Binder substitutions against a Deinococcus PadR protein

A helix-borne tyrosine, offering both an aromatic face and a hydroxyl group, marks the binding site on this target, a transcription regulator PadR N-terminal domain-containing protein from Deinococcus. The binder is a 93-residue minibinder. All structures and binding effects here are model predictions, not experimental findings.

Target sequence: MARVPHTSPHTRAVLAALLAAYPAHRYGYDLSKQTELKSGTLYPILQRLHEQGYLVAEWEASPHAGKPPRHIYRLTEDGLRLAREQRGENQRLRLKGALA

Starting binder sequence: GPSPEEIYRAAQRLLAEIARRYGPAAGRAAAEKVEKLPPEQGEEARLLAEQFAKVLERIPDGERDSFVEYVEYLDPPFLLEFLEHMIDYLDDQ

Folding the sequences together gives this model.
Amino acid sequence: MARVPHTSPHTRAVLAALLAAYPAHRYGYDLSKQTELKSGTLYPILQRLHEQGYLVAEWEASPHAGKPPRHIYRLTEDGLRLAREQRGENQRLRLKGALA
Amino acid sequence: GPSPEEIYRAAQRLLAEIARRYGPAAGRAAAEKVEKLPPEQGEEARLLAEQFAKVLERIPDGERDSFVEYVEYLDPPFLLEFLEHMIDYLDDQ
């Protein structure tokens, strides 16, 4: 039986951080700070989200002098829908728990 | 200045040095990632090879195999970001 894909708590945190910034871009460094995820956890999540079509990853146009170019990240239209769905479900679950 | 393709070939020479200094498995792992980049992305290829070498230089020899296995999961754009963060971490220790 096919099931609706589940996102992990770490993936939901990344989606929430990108949603809060939307439509602005974020660097991976900013996402790492906002989510408190280490790079070894963060970057596989970003890659998977990109592979699934939920985010755009673009090279920075004018990297800082002496620094390597960096990606900037932003939700796609599909990613925005997913992020909003995850936020709305969390709000409904929190309200349900508070009223119980 | 040099074309992106010329820079890409310089990256390939760095890959040979990685294999010589850190072993064929490390050299192959770095090469496989650089090969995913087209020749016109020579700066990214050079940077990838350089950052790969910088991490290998700083980690203990006993951690080399674990690092090589981990990077198999990341394609070049995300791998570059991961490597830079790792180097920043290692330099702060």
């Amino acid at each position: 039986m096919a099931r609706v894909p589940h996102t992990s708590p770490h993936t939901r945190a990344v989606l929430a951080a990108l949603l809060a910034a939307y439509p602005a871009h974020r660097y991976g460094y900013d996402l790492s700070k906002q989510t408190e995820l280490k790079s070894g956890t963060l970057y596989p999540i970003l890659q998977r989200l990109h592979e699934q079509g939920y985010l755009v990853a673009e090279w920075e146009a004018s990297p800082h002098a002496g620094k390597p170019p960096r990606h900037i990240y932003r939700l796609t239209e599909d990613g925005l829908r997913l992020a909003r769905e995850q936020r709305g479900e969390n709000q409904r679950l929190r309200l349900k728990g508070a009223l119980a | 200045g040099p074309s992106p393709e010329e820079i890409y070939r310089a990256a390939q020479r760095l890959l040979a040095e990685i294999a010589r200094r850190y072993g064929p498995a490390a050299g192959r792992a770095a090469a496989e990632k650089v090969e995913k980049l087209p020749p016109e992305q020579g700066e990214e290829a050079r940077l990838l090879a350089e950052q790969f070498a910088k991490v290998l230089e700083r980690i203990p020899d006993g951690e080399r195999d674990s690092f090589v296995e981990y990077v198999e999961y990341l394609d070049p754009p995300f791998l570059l970001e991961f490597l830079e963060h790792m180097i920043d971490y290692l330099d702060d220790q």

The binder meets that tyrosine, Tyr43, and its surroundings mainly through helix 4, helix 5 and the loop between them. Each variant is made from the best design so far and compared with it.

1. What does Phe78→Met do in binder helix 5? Prediction: It is expected to impair binding. Phe78 lies against target Leu46, Gln47, His50, Ala57 and Tyr73, whereas the methionine variant cannot be placed reliably. A flexible chain probably fills this largely hydrophobic pocket less well than a ring. Phe78 stays.

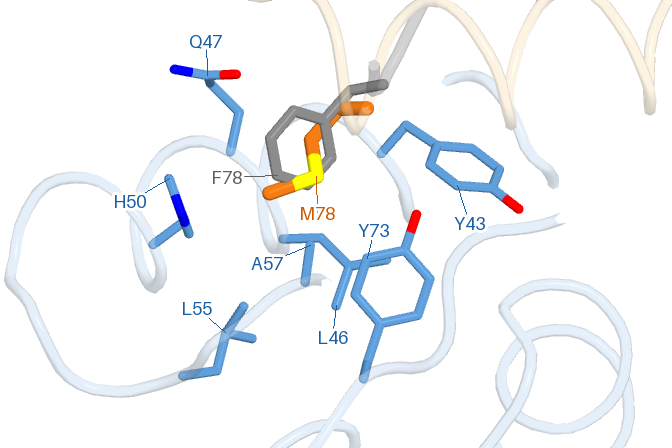
Phe78→Met near target Leu46, His50 and Tyr73, with the old side chain gray, the new one orange and target residues blue. Only one of the repeated predictions is pictured each time, with dashes for its possible hydrogen bonds; some don't hold up in repeat predictions, and the text doesn't count them.

2. How does Asp75→Tyr + His85→Leu fare, in the loop and helix 5? Prediction: The pair is predicted to be deleterious and is dropped. Asp75 contacts target Gln47, while His85 touches target Tyr29 and Ser39 and hydrogen-bonds to Tyr43. The variant has no dependable pose. Leucine cannot make that bond, but the bulky tyrosine could also be responsible.

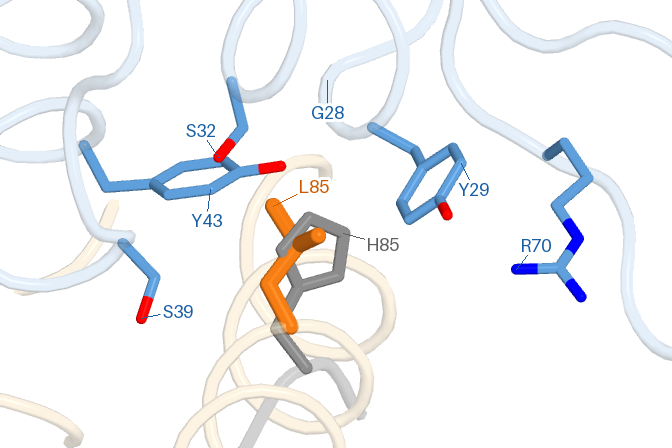
His85→Leu beside target Tyr29, Ser39 and Tyr43.

3. What about Asp75→Ser alone in the loop? Prediction: The computed effect is neutral. Serine keeps the backbone hydrogen bond to target Gln47, trades packing there for a side-chain hydrogen bond, and removes a negative charge near target Glu51. These changes may offset each other, and the starting design stays.

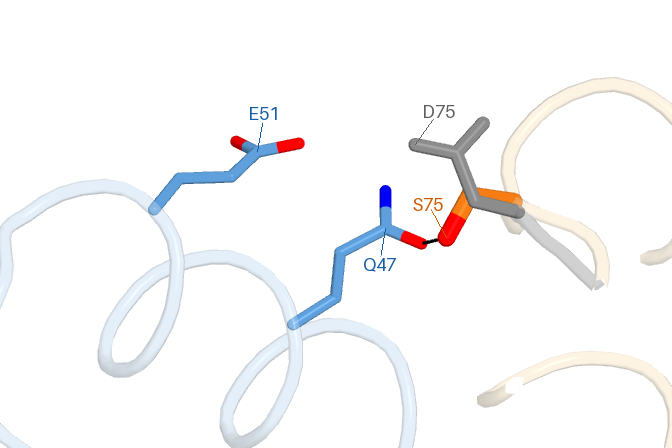
Asp75→Ser with target Gln47 and Glu51.

4. Does Tyr73→His in binder helix 4 matter? Prediction: Modelled binding is essentially unchanged, so the tyrosine remains. Both residues hydrogen-bond to target Gln47 through the backbone, which probably explains why the swap makes little difference.

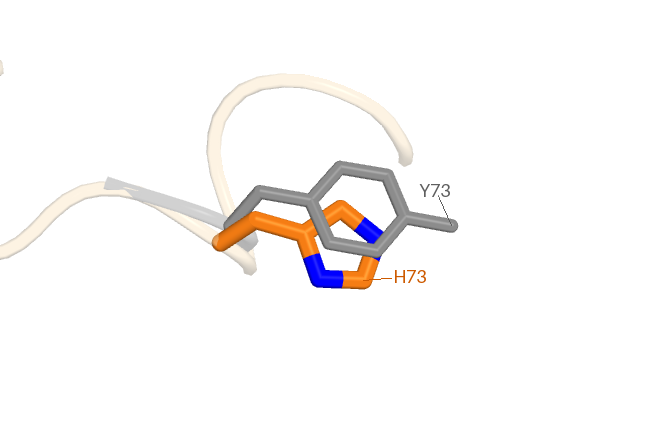
Tyr73→His on the binder, with no target residue close enough to draw.

5. What follows from Tyr70→Gln, also in helix 4? Prediction: It is predicted to improve binding. The tyrosine rests on target Gly40 and hydrogen-bonds to its backbone, while glutamine only grazes it, so the contacts do not explain the gain. This variant becomes the best design so far.

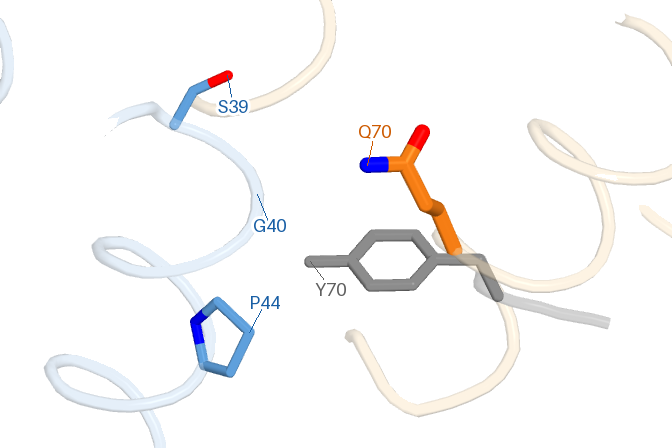
Tyr70→Gln near target Ser39, Gly40 and Pro44.

6. What happens with Glu81→Arg in helix 5? Prediction: Binding is expected to be severely impaired. Glu81 fits against target Tyr43 and His71 and hydrogen-bonds to the His71 backbone. With arginine, no credible complex emerges. A longer, positive side chain probably cannot replace a hydrogen-bond acceptor here, and it is not kept.

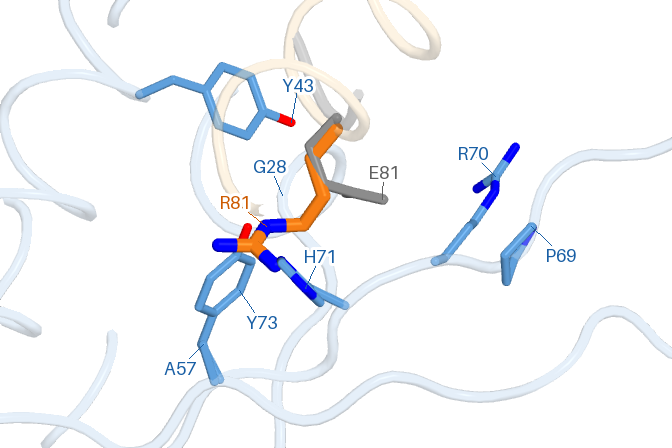
Glu81→Arg laid onto the earlier design's pose, near target Tyr43, Arg70 and His71.

7. How does Glu81→Asp + Phe82→Tyr fare in the same helix? Prediction: The pair is predicted to be beneficial. Asp81 keeps the glutamate's contacts and adds hydrogen bonds to the side chains of target His71 and Tyr73. Tyr82 still meets target Ser39 and Tyr43, though no longer Gly40, whose backbone now bonds to binder Gln70. The shorter acid may fit its polar partners better, but neither substitution is tested alone. Both are carried forward.

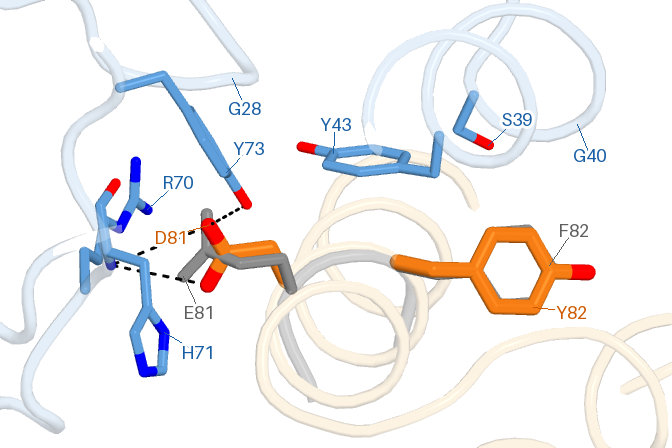
Glu81→Asp + Phe82→Tyr among target Ser39, Tyr43, His71 and Tyr73.

8. What does Leu74→Ser + Asp75→Ser do in the loop? Prediction: It is expected to impair binding greatly. Leu74 covers target Tyr43, Pro44 and Gln47, and the Asp75 backbone bonds to that glutamine. The variant's placement is uncertain. Since Asp75→Ser was neutral earlier, losing the leucine is the likelier cause. The pair is dropped.

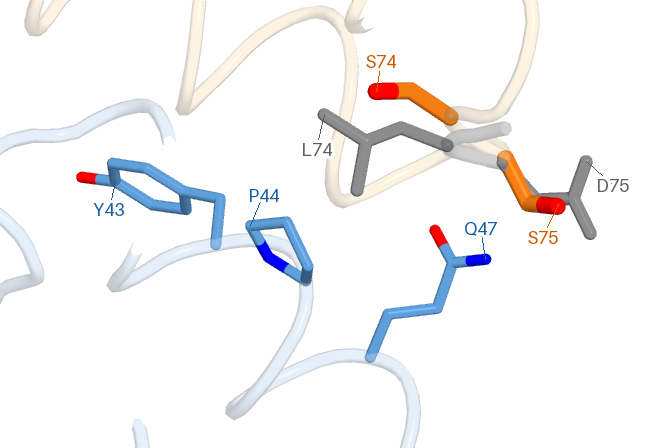
Leu74→Ser + Asp75→Ser beside target Tyr43, Pro44 and Gln47.

9. And Leu74→Gln by itself? Prediction: The modelled effect is strongly deleterious. No reliable arrangement replaces the leucine's packing against target Tyr43, Pro44 and Gln47. Glutamine is closer to leucine in size than serine is, which suggests that this patch needs hydrophobic character as well as bulk. Leu74 stays.

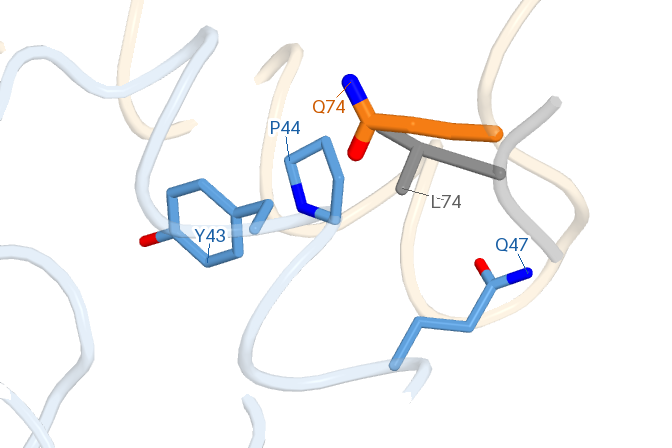
Leu74→Gln facing target Tyr43, Pro44 and Gln47.

10. What comes of Phe78→Tyr + His85→Tyr in helix 5? Prediction: Together they are predicted to impair binding sharply, and neither is kept. Phe78 occupies the pocket around target Leu46 and Leu55, and His85 bonds to target Tyr43, but the variant yields no trustworthy structure. A hydroxyl may be unwelcome in the pocket, or the larger ring may crowd Tyr43.

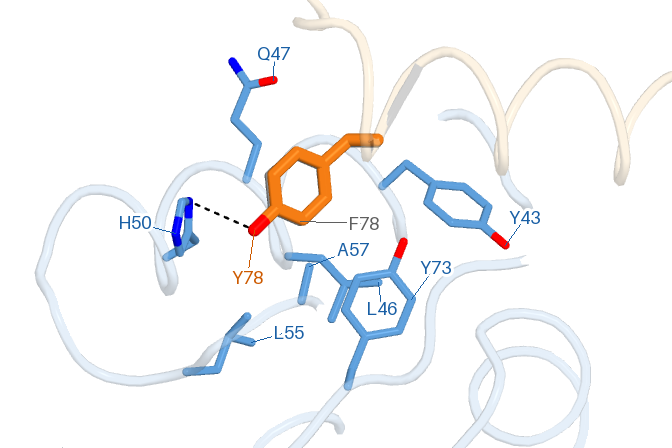
Phe78→Tyr among target Leu46, His50, Leu55 and Tyr73.

11. How does Tyr82→Ile in helix 5 compare? Prediction: It is expected to be highly deleterious. Tyr82 lies against target Ser39 and Tyr43, while isoleucine leaves the binding mode unresolved. Phenylalanine and tyrosine are both accommodated here, so a flat ring seems to suit this surface better than a branched chain. Tyr82 remains.

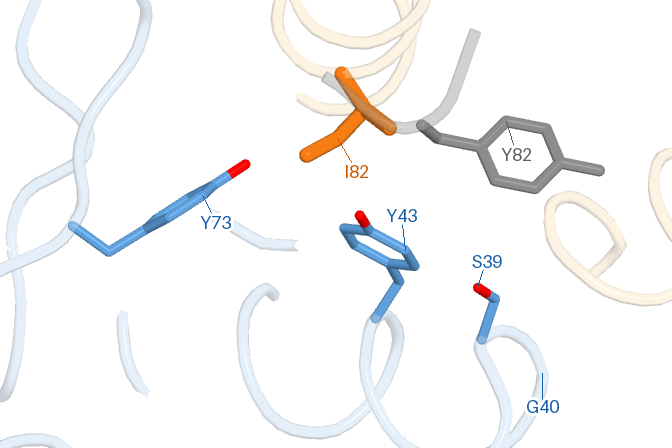
Tyr82→Ile near target Ser39, Gly40 and Tyr43.

12. What about Pro77→Asp + Phe78→Arg, early in helix 5? Prediction: Computed binding is heavily impaired, so the pair is set aside. Pro77 touches target His71 and Phe78 fills its pocket, whereas the variant has no convincing fit. Burying arginine's charge is a plausible cost, though the aspartate may contribute.

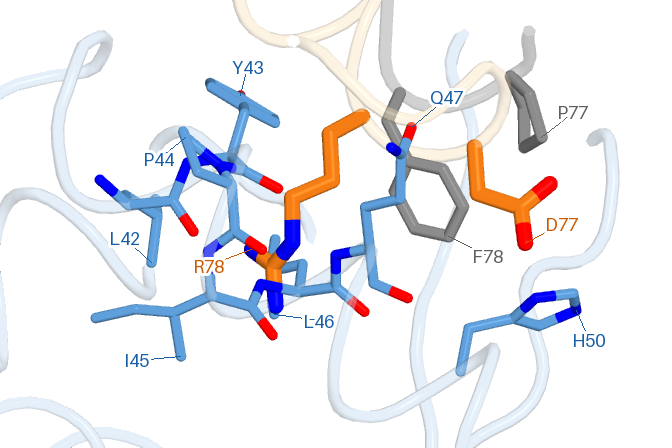
Pro77→Asp + Phe78→Arg laid onto the earlier design's pose, near target Leu46, Gln47 and His50.

13. What does Glu44→Ser + Pro77→Lys do, in helices 3 and 5? Prediction: It is predicted to be deleterious. Serine keeps the glutamate's contact with target Trp59, and lysine keeps the proline's contact with target His71, adding a hydrogen bond through its own backbone. However, binder Asp81 trades its bond to the His71 side chain for one to target Tyr43, and Phe78 loses target Leu55. Those shifts need not explain the result. Neither substitution is retained.

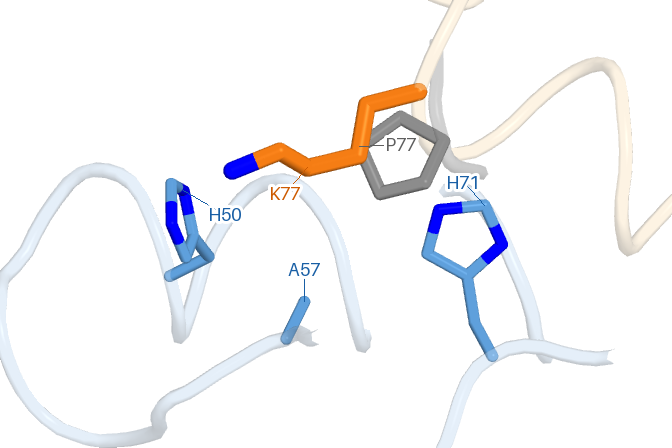
Pro77→Lys with target His50, Ala57 and His71.

14. How does Asp75→Ser + Glu84→Thr fare, in the loop and helix 5? Prediction: The pair is predicted to improve binding greatly. Ser75 adds a side-chain hydrogen bond to target Gln47 and removes the charge near Glu51. Glu84 by now only brushes target Pro68, whereas threonine sits against Pro68 and Arg70. Binder Phe78 also gains contact with target His71, and Asp81 a bond to target Tyr43. Serine alone was neutral in the starting design, hinting at threonine or a combined effect. Both are carried forward.

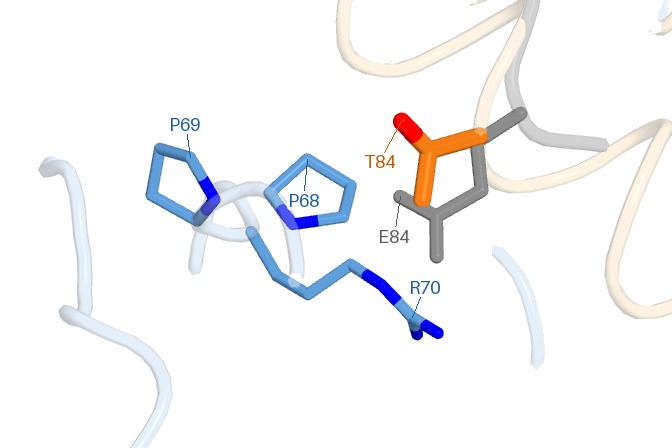
Glu84→Thr beside target Pro68, Pro69 and Arg70.

15. What happens with Phe78→Asn in helix 5? Prediction: The expected effect is strongly deleterious. The ring contacts target Leu46, Gln47, His50, His71 and Tyr73, and the asparagine variant cannot be positioned with confidence. A small polar side chain probably leaves the pocket poorly filled. Phe78 stays.

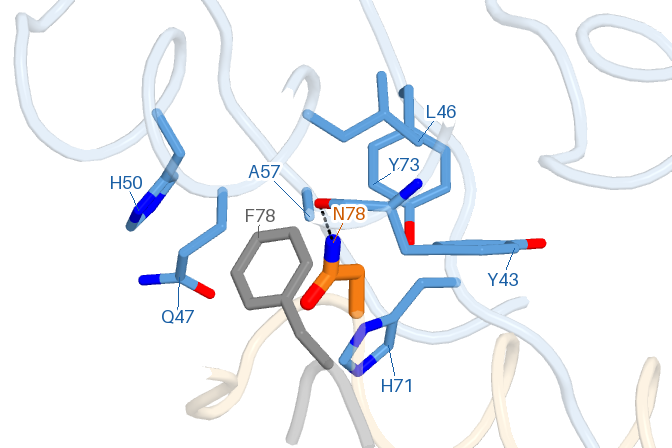
Phe78→Asn among target Leu46, His50, His71 and Tyr73.

16. What follows from Leu74→Arg + Pro77→Arg, in the loop and helix 5? Prediction: They are predicted to impair binding severely and are dropped. Leu74 covers target Tyr43 and Pro44, while Pro77 only skims target Trp59 and His71. No dependable complex is obtained with the arginines. Losing the leucine would fit the earlier results, but this pair does not isolate it.

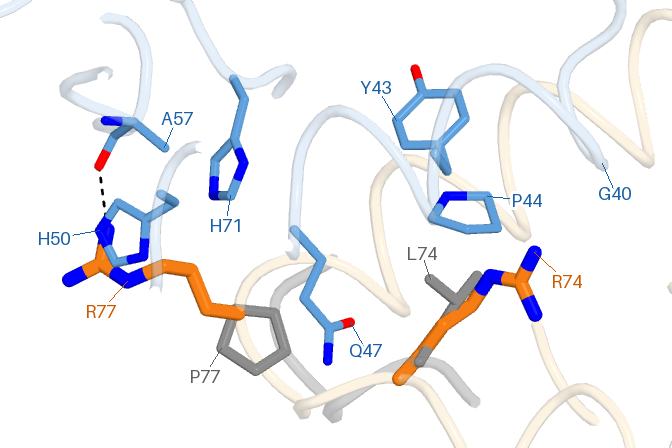
Leu74→Arg + Pro77→Arg near target Tyr43, Pro44 and His71.

The best design overall is variant 14, predicted to bind far better than the start. It carries Tyr70→Gln + Asp75→Ser + Glu81→Asp + Phe82→Tyr + Glu84→Thr.

Final binder sequence: GPSPEEIYRAAQRLLAEIARRYGPAAGRAAAEKVEKLPPEQGEEARLLAEQFAKVLERIPDGERDSFVEQVEYLSPPFLLDYLTHMIDYLDDQ

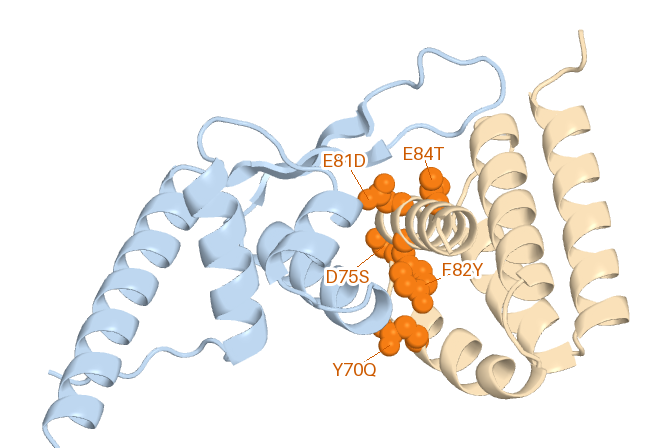
The whole final complex, with the target pale blue, the binder pale orange and side chains that differ from the start as orange spheres.

What does this target want from a binder? The predictions favor hydrophobic anchors: leucine at binder position 74 against target Tyr43 and Pro44, phenylalanine at 78 in the pocket by target Leu46 and His50, and an aromatic ring at 82 over target Ser39 and Tyr43.

Around these they favor compact polar side chains. Binder Asp81 hydrogen-bonds to target Tyr43, His71 and Tyr73, His85 bonds to target Tyr43, Ser75 to target Gln47, and Thr84 meets target Pro68 and Arg70, although the support for these choices comes from paired substitutions. Glutamine is preferred to tyrosine at 70 for unclear reasons. The predictions argue against polar residues at 74, every tested replacement of Phe78, arginine at 81 and isoleucine at 82.